# Designing a nanobody against an Asgard competence-damage inducible protein

The target is a putative competence-damage inducible protein from the Asgard group.

Target sequence: MKDNKRVASILLEKNWTVSTAESCTGGLLAHTITNASGSSNYFSNGYITYSDEAKMQELNIPKDAIEEFSSYSGKVAELMAEEVRKKSHSTFGIATTGIAPPGDSSSSFPTGTIFIGISTANKLEHFEFFLRNKSRKRFKRKVVKLALNLLREIVTEQMSKKT

Starting nanobody, numbered sequentially along the chain: EVQLLESGGGLVQPGGSLRLSCAASGRTSNILSMAWFRQAPGKERELVSEIDPINVTDYADSVKGRFTISRDNSKNTLYLQMNSLKPEDTAVYYCNARKRVGYGVVEYWGQGTLVTVSS

Predicted starting complex, target first:
């Protein structure tokens, strides 16, 4: 995957690190990040916070934020990314949350809803997407593709500031 | 509230090229994806290509390497560059957008533009 190779190259060169907080991707983002050679130099941990309780316990996500915004939200994605970055002492934090097929009947959001959060020392932001795919595996792969593209953009932008 | 208008279809010989355009107007904020679909006679409508808000693209296997989706945000216009056209590319091509409205996702379609590839 060319985005992952580019990200790995920059992180190694700059001695930068990344951490992950995953819900809907179930660990596939961390798996993909660690496929690149030398990944132990820039990736030490990731969290799989697959339930709301796990988000609260492991990443200290406020219960009020989940109640007000839903765990399927830009706000919760941002909080997940920020908390994993702080807990891991990494340069970048990235989070994935969304509604994978076959869906969540208790949610007002439709199946295919995706939020990706990104945290740096200077940025906290989220991105929303919607996936047309019907397969759970294709959903996870697409979210990882989007997450790595966003990570490539952020690390490239950060590299330009330091030059 | 979103209106999509396709143009650029026509008759072309095999191996030729066409560029389709889709002008988007109306309330175009919060679009989560735009896409090209096509429907050949006697077949179901199929996804040809899709582009998301950060310009990550996907293509049907049958068009990879020949078709390129792109957009110009300043003109609210989606494009499909079609090269090396084959008779099996003959279809009505539709522009599609999906937009967040409240908790839901609303889908918008254009009227379609016909592409005929024939010698």
């Amino acid at each position: 995957m060319k985005d992952n190779k580019r990200v790995a190259s920059i992180l190694l060169e700059k001695n930068w690190t990344v951490s992950t907080a995953e819900s809907c991707t179930g660990g596939l983002l961390a798996h993909t990040i660690t496929n690149a050679s030398g990944s132990s130099n820039y990736f030490s941990n990731g969290y799989i916070t697959y339930s709301d309780e796990a988000k609260m316990q492991e990443l200290n996500i406020p219960k009020d934020a989940i109640e007000e915004f839903s765990s399927y939200s830009g706000k919760v994605a941002e909080l997940m990314a920020e908390e994993v970055r702080k807990k891991s002492h990494s340069t970048f934090g990235i989070a994935t949350t969304g509604i994978a097929p076959p869906g969540d009947s208790s949610s007002s959001f439709p199946t295919g809803t995706i939020f990706i959060g990104i945290s740096t020392a200077n940025k906290l932001e989220h991105f929303e997407f919607f996936l047309r795919n019907k397969s759970r595996k294709r959903f996870k792969r697409k979210v990882v593709k989007l997450a790595l593209n966003l990570l490539r953009e952020i690390v490239t932008e950060q590299m330009s500031k330091k030059t | 509230e979103v209106q999509l208008l396709e143009s650029g279809g026509g008759l072309v010989q095999p191996g030729g090229s066409l560029r389709l355009s889709c002008a988007a107007s109306g309330r175009t904020s919060n679009i989560l994806s735009m896409a090209w679909f096509r429907q050949a006679p006697g077949k179901e409508r199929e996804l040809v290509s899709e582009i998301d808000p950060i310009n990550v693209t996907d293509y049907a296997d049958s068009v990879k390497g020949r078709f390129t989706i792109s957009r110009d945000n300043s003109k609210n216009t989606l494009y499909l560059q079609m090269n090396s056209l084959k008779p099996e590319d003959t279809a009505v091509y539709y522009c599609n957008a999906r937009k967040r409205v409240g908790y839901g996702v609303v889908e918008y379609w254009g009227q379609g533009t016909l592409v005929t590839v024939s010698s």

Every structure and binding effect described here is computed rather than measured.

1. The first mutant swaps Ser33→Asn in the nanobody's CDR1, where serine hydrogen-bonds to the target's Arg132. With this swap, predicted binding improves. The asparagine only grazes target Phe130, while binder Glu50 trades close packing against target Arg132 for a salt bridge to target Lys134. The gain may come from that rearrangement more than from asparagine's own contacts. Asn33 is carried forward.

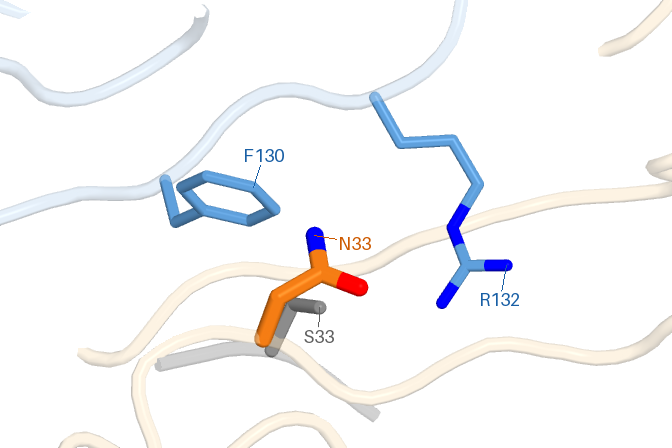
Ser33→Asn near target Phe130 and Arg132, with the old side chain in gray, the new one in orange and the target's residues in blue. Throughout, dashed lines are the polar contacts of just the one model drawn; only those that persist from model to model count as bonds in the text.

2. Ile54→Leu changes a CDR2 residue nestled against the target's Phe129, Leu146, Asn149 and Leu150. The predicted binding outlook is strongly negative. The mutant cannot be placed reliably on the target, so its contacts are unknown. Leucine is similarly greasy but branches farther from the backbone, which suggests that this patch cares about shape. Ile54 stays.

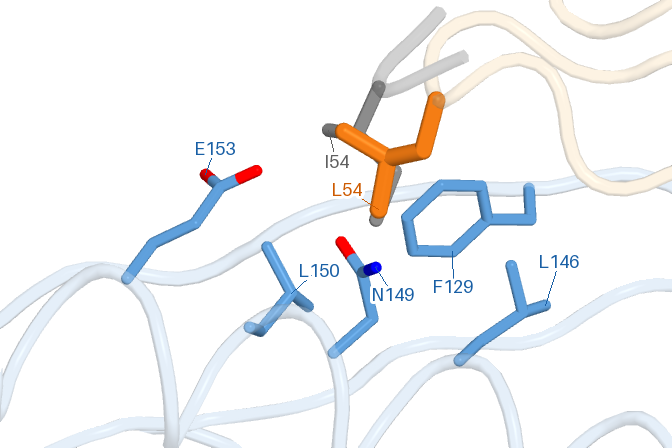
Ile54→Leu, with target Phe129, Leu146, Asn149 and Leu150.

3. Nearby in CDR2, Val56 rests against Lys145, Leu146 and Asn149 on a target helix. Introduce Val56→Lys and what you get is a steep decline in predicted binding. No trustworthy arrangement of the complex emerges. A long, positive side chain plausibly fits poorly against target Leu146 and is repelled by target Lys145, and the swap is dropped.

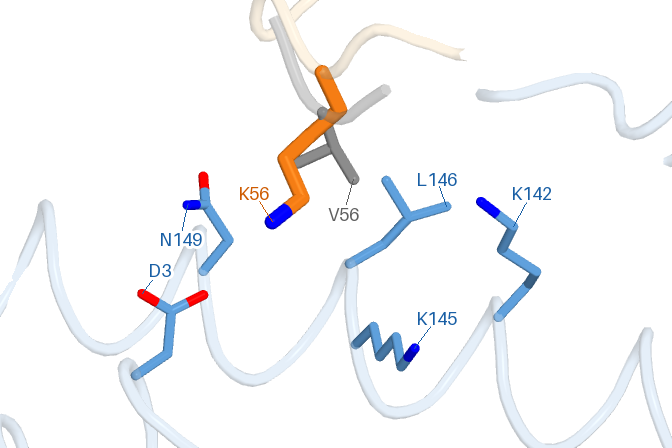
Val56→Lys, with target Lys142, Lys145, Leu146 and Asn149.

4. Val105→Ile adds a carbon to a CDR3 residue touching the target's Pro110 and Phe130. The expected effect on affinity is beneficial. Isoleucine keeps the Phe130 contact, though not the one with Pro110, and binder Arg100 gains a hydrogen bond to target Thr113. A slightly larger hydrophobic group may cover the aromatic ring better. Ile105 joins Asn33 in the best design so far.

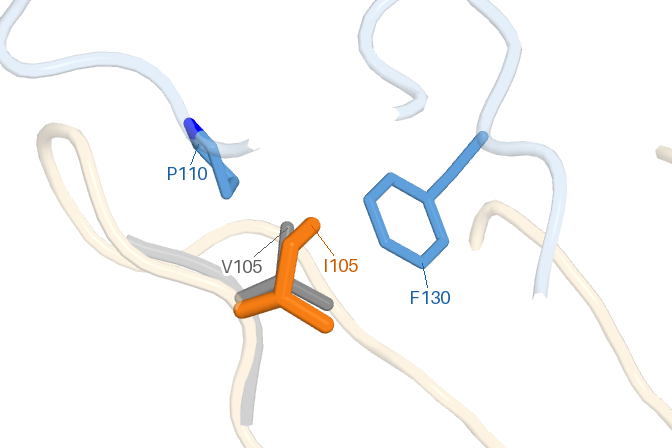
Val105→Ile beside target Pro110 and Phe130.

5. Arg100→Trp replaces a CDR3 arginine that leans on target Phe109, hydrogen-bonds to target Thr113 and forms a salt bridge with target Glu128. With tryptophan here, modelled binding weakens sharply. The mutant's position on the target is uncertain. Losing the charge pair is a likely cause, and a rigid ring may also be hard to accommodate. Arg100 is retained.

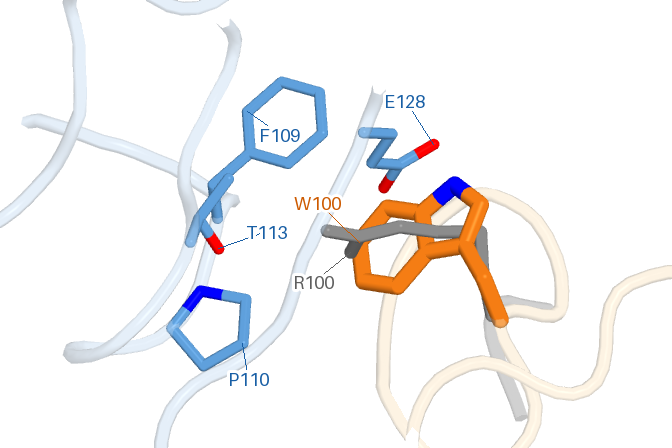
Arg100→Trp laid onto the earlier design's pose, with target Phe109, Pro110, Thr113 and Glu128.

6. Tyr103→Gly alters a CDR3 residue that lies against the target's Ser108 and Phe109. The computed outlook for binding is very poor, and there is no dependable complex to inspect. Glycine has no side chain to stand in for the ring, and it probably makes the binder's loop floppier too. The tyrosine stays.

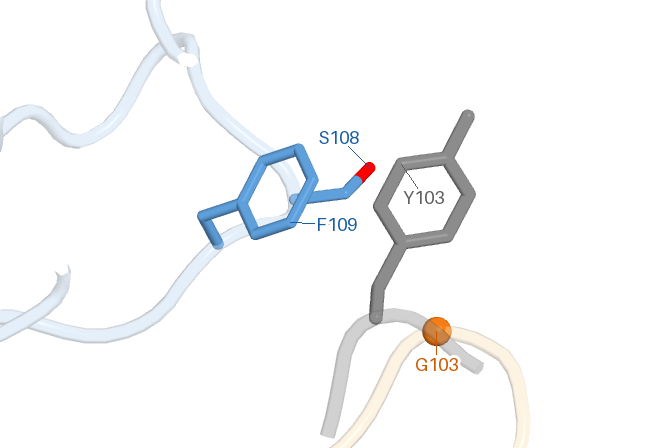
Tyr103→Gly overlaid on the earlier design's pose, with target Ser108 and Phe109.

7. Arg98, also in CDR3, touches the target's Phe130 and Arg132, with its positive charge near that of Arg132. Introduce Arg98→Leu and you get an improvement in predicted binding. Leucine touches the same residues, so the likely benefit is keeping the packing while shedding the repulsion. Elsewhere, binder Asn33 moves its hydrogen bond from target Arg132 to the backbone of target Phe130, and binder Glu50 loses its bridge to target Lys134. Leu98 is kept alongside Asn33 and Ile105.

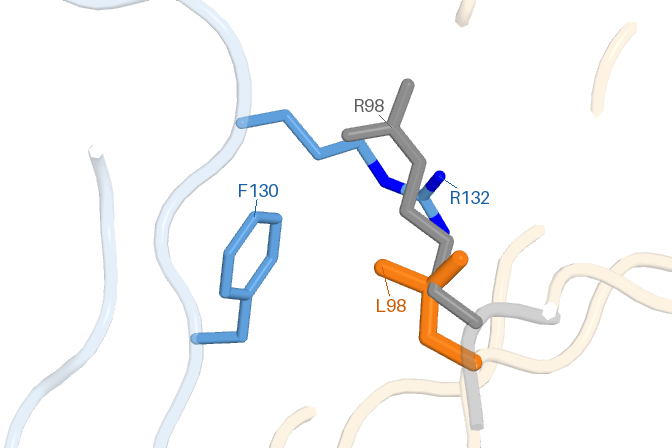
Arg98→Leu beside target Phe130 and Arg132.

8. Ile105→Phe puts an aromatic ring where the binder's isoleucine meets target Phe130. The expected effect on affinity is severely detrimental. Phenylalanine reaches both Pro110 and Phe130 on the target, but binder Leu98 loses touch with target Arg132. Since isoleucine beats valine here, the site seems to welcome a little extra bulk, while a whole ring may disturb its neighbours. Ile105 remains.

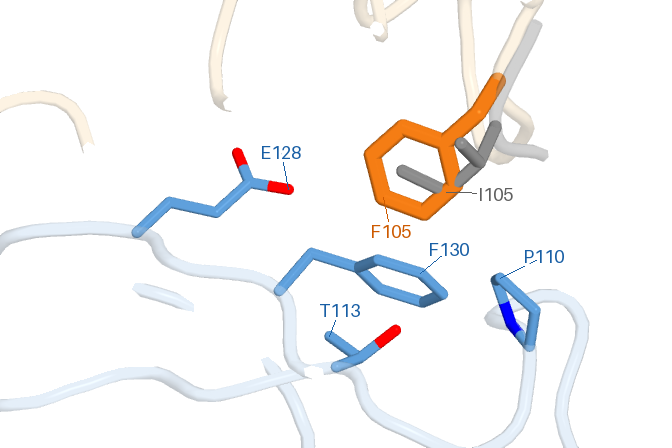
Ile105→Phe, with target Pro110, Thr113, Glu128 and Phe130.

9. Leu98→Thr places a smaller, polar residue where the binder's leucine contacts target Phe130 and Arg132. With threonine, computed binding weakens. Only the Phe130 contact survives, and binder Glu50 loses its salt bridge to target Arg132, although binder Leu32 and Ile105 pick up some packing. Being uncharged is apparently not the whole story, and leucine's reach and greasiness probably count as well. Leu98 stays.

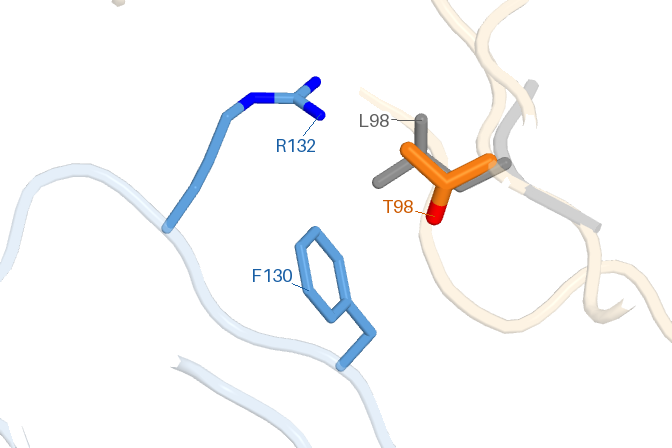
Leu98→Thr near target Phe130 and Arg132.

10. Back in CDR1, Leu32→Tyr changes a residue that sits against the target's Glu128. The predicted binding outlook is negative. Tyrosine hydrogen-bonds to Glu128 and presses against both it and target Phe130, so the contacts do not explain the decline. The swap is set aside.

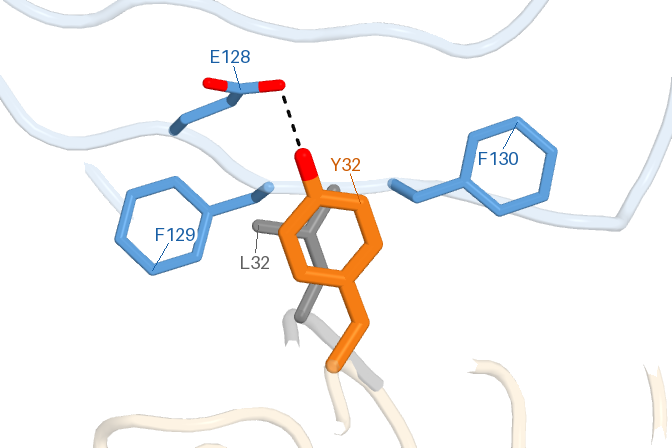
Leu32→Tyr, with target Glu128, Phe129 and Phe130.

11. The next mutant starts from the same binder leucine, still resting on target Glu128. Introduce Leu32→His and the result is a decline in modelled binding. Histidine keeps that contact, and no others change. Taken with the tyrosine result, this hints that the position prefers an aliphatic side chain to a ring bearing polar atoms. Leu32 is retained.

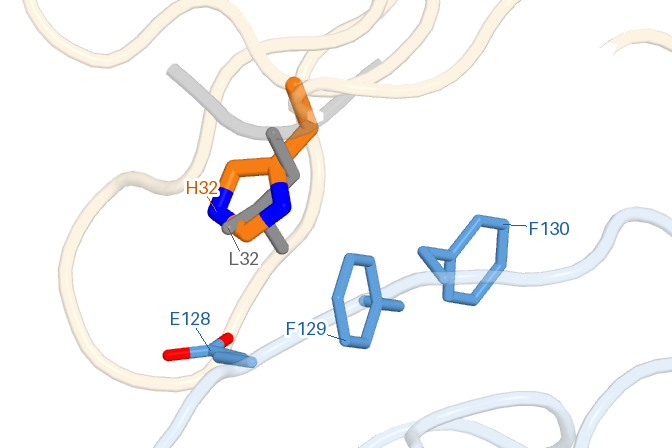
Leu32→His, with target Glu128, Phe129 and Phe130.

12. Asn33→Ser restores the original CDR1 residue in place of an asparagine that hydrogen-bonds to the backbone of target Phe130. The expected effect on affinity is beneficial. Serine bonds to target Arg132 again, binder Glu50 and Asp58 gain salt bridges to target Lys134, and binder Leu32 regains target Phe130. Some contacts go, including those of binder Phe37 and Glu107 with Arg132. The preference at position 33 has flipped since the first mutant, presumably because Leu98 and Ile105 now shape its surroundings. Ser33 is carried forward with both.

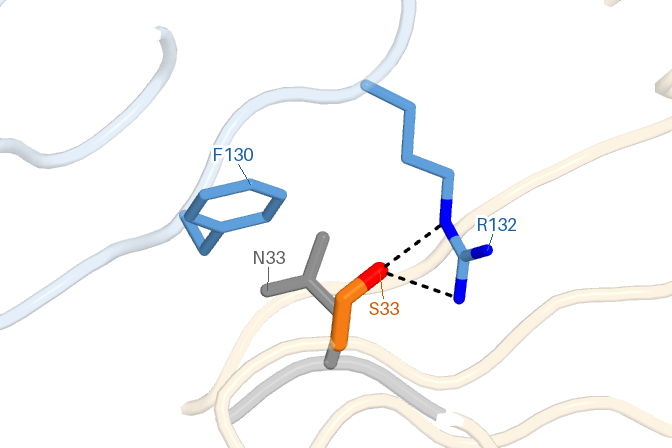
Asn33→Ser beside target Phe130 and Arg132.

13. Asp58→Asn neutralizes a CDR2 residue that forms salt bridges with the target's Lys134, Lys142 and Lys145. With the amide in place, predicted binding weakens. Asparagine merely brushes target Arg138, and binder Glu50 loses its bridge to Lys134, though binder Asp52 gains one to Lys142. The side chain hardly changes size, so the missing charge is the likely cause. Asp58 stays.

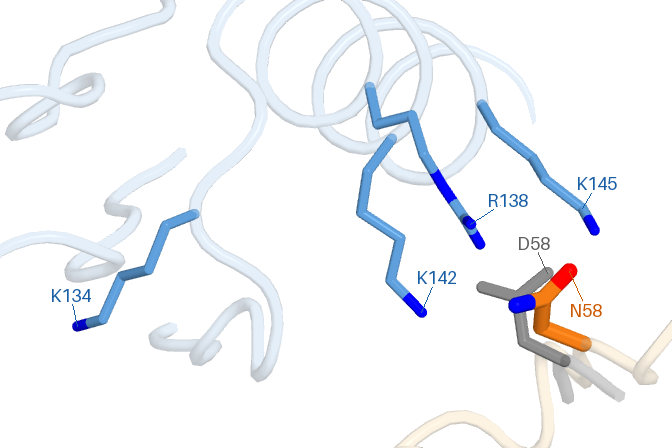
Asp58→Asn among target Lys134, Arg138, Lys142 and Lys145.

14. Ser33→Glu puts an acid where the binder's serine hydrogen-bonds to target Arg132. The computed outlook for binding is negative. Glutamate does form a salt bridge with Arg132, as does binder Glu107, while framework Phe37 replaces Leu47 against that arginine. These contacts give no clear reason for the loss, though crowding another acid into the interface may cost more than the bridge repays. Ser33 is kept.

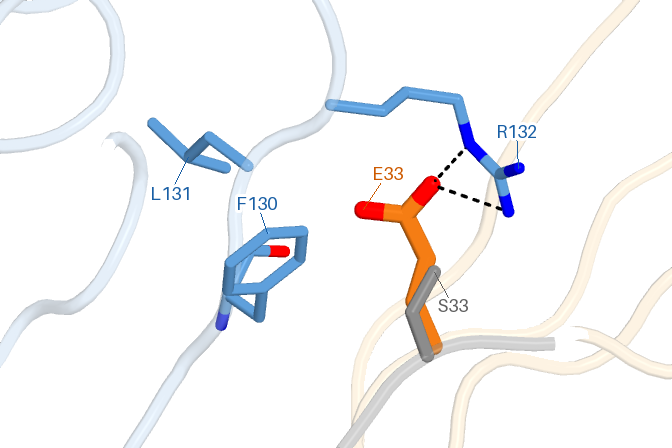
Ser33→Glu, with target Phe130, Leu131 and Arg132.

15. Another mutant starts from that same binder serine and its bond to target Arg132. Introduce Ser33→Tyr and what you get is a large drop in predicted binding. Tyrosine lies against target Phe130 and Leu131, but the hydrogen bond is gone, and binder Leu47 parts from Arg132 as binder Phe37 and Glu107 engage it. The ring may simply be too bulky for a spot that suits a small polar group. Ser33 stays.

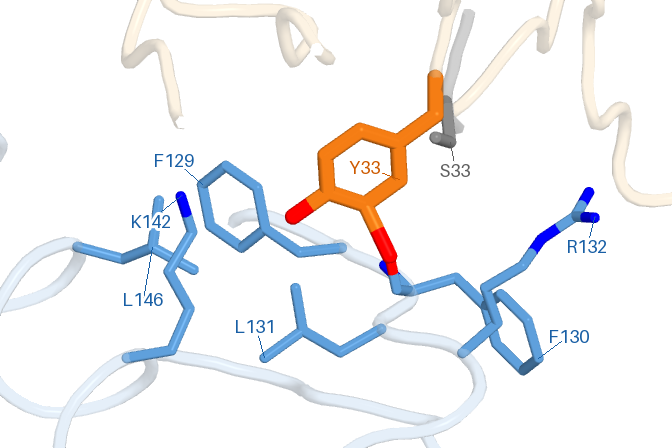
Ser33→Tyr, with target Phe129, Phe130, Leu131 and Arg132.

The best design overall is mutant 12, which differs from the start only by Arg98→Leu and Val105→Ile. It is predicted to bind far better than the starting nanobody, and its interface is modelled with confidence.

Final sequence: EVQLLESGGGLVQPGGSLRLSCAASGRTSNILSMAWFRQAPGKERELVSEIDPINVTDYADSVKGRFTISRDNSKNTLYLQMNSLKPEDTAVYYCNALKRVGYGIVEYWGQGTLVTVSS

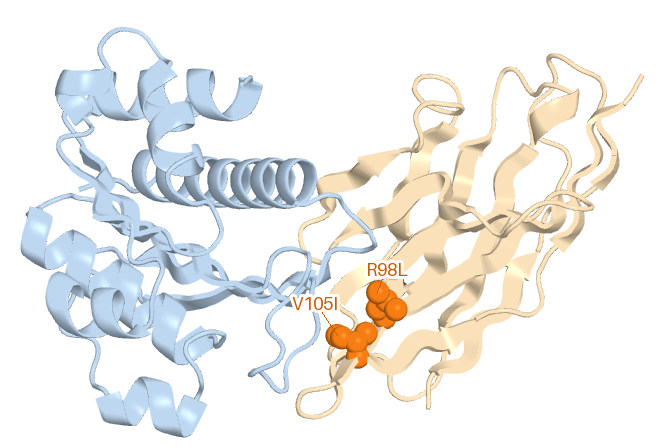
The whole final complex, with the target in pale blue, the binder in pale orange and the side chains that differ from the start as orange spheres.

So what does this target want from a binder? Around its Phe130, the predictions favor medium-sized aliphatic side chains: Leu32, Leu98 and Ile105 on the nanobody. They also favor keeping binder Ile54 and Val56 against the target helix bearing Leu146, and binder Tyr103 against target Ser108 and Phe109.

Charges do best in the predictions when they complement the target, with binder Asp58 facing the lysine cluster and binder Arg100 facing Glu128. Target Arg132 is met by the binder's acidic Glu50, polar Asn96 and small Ser33, the preferred residue at that position once Leu98 and Ile105 are present.

The predictions argue against positive charge at binder positions 56 and 98, rings at 32, 33, 100 and 105, and stripping the charge from 58 or the side chain from 103. Even moving the branch point at position 54 is heavily disfavored.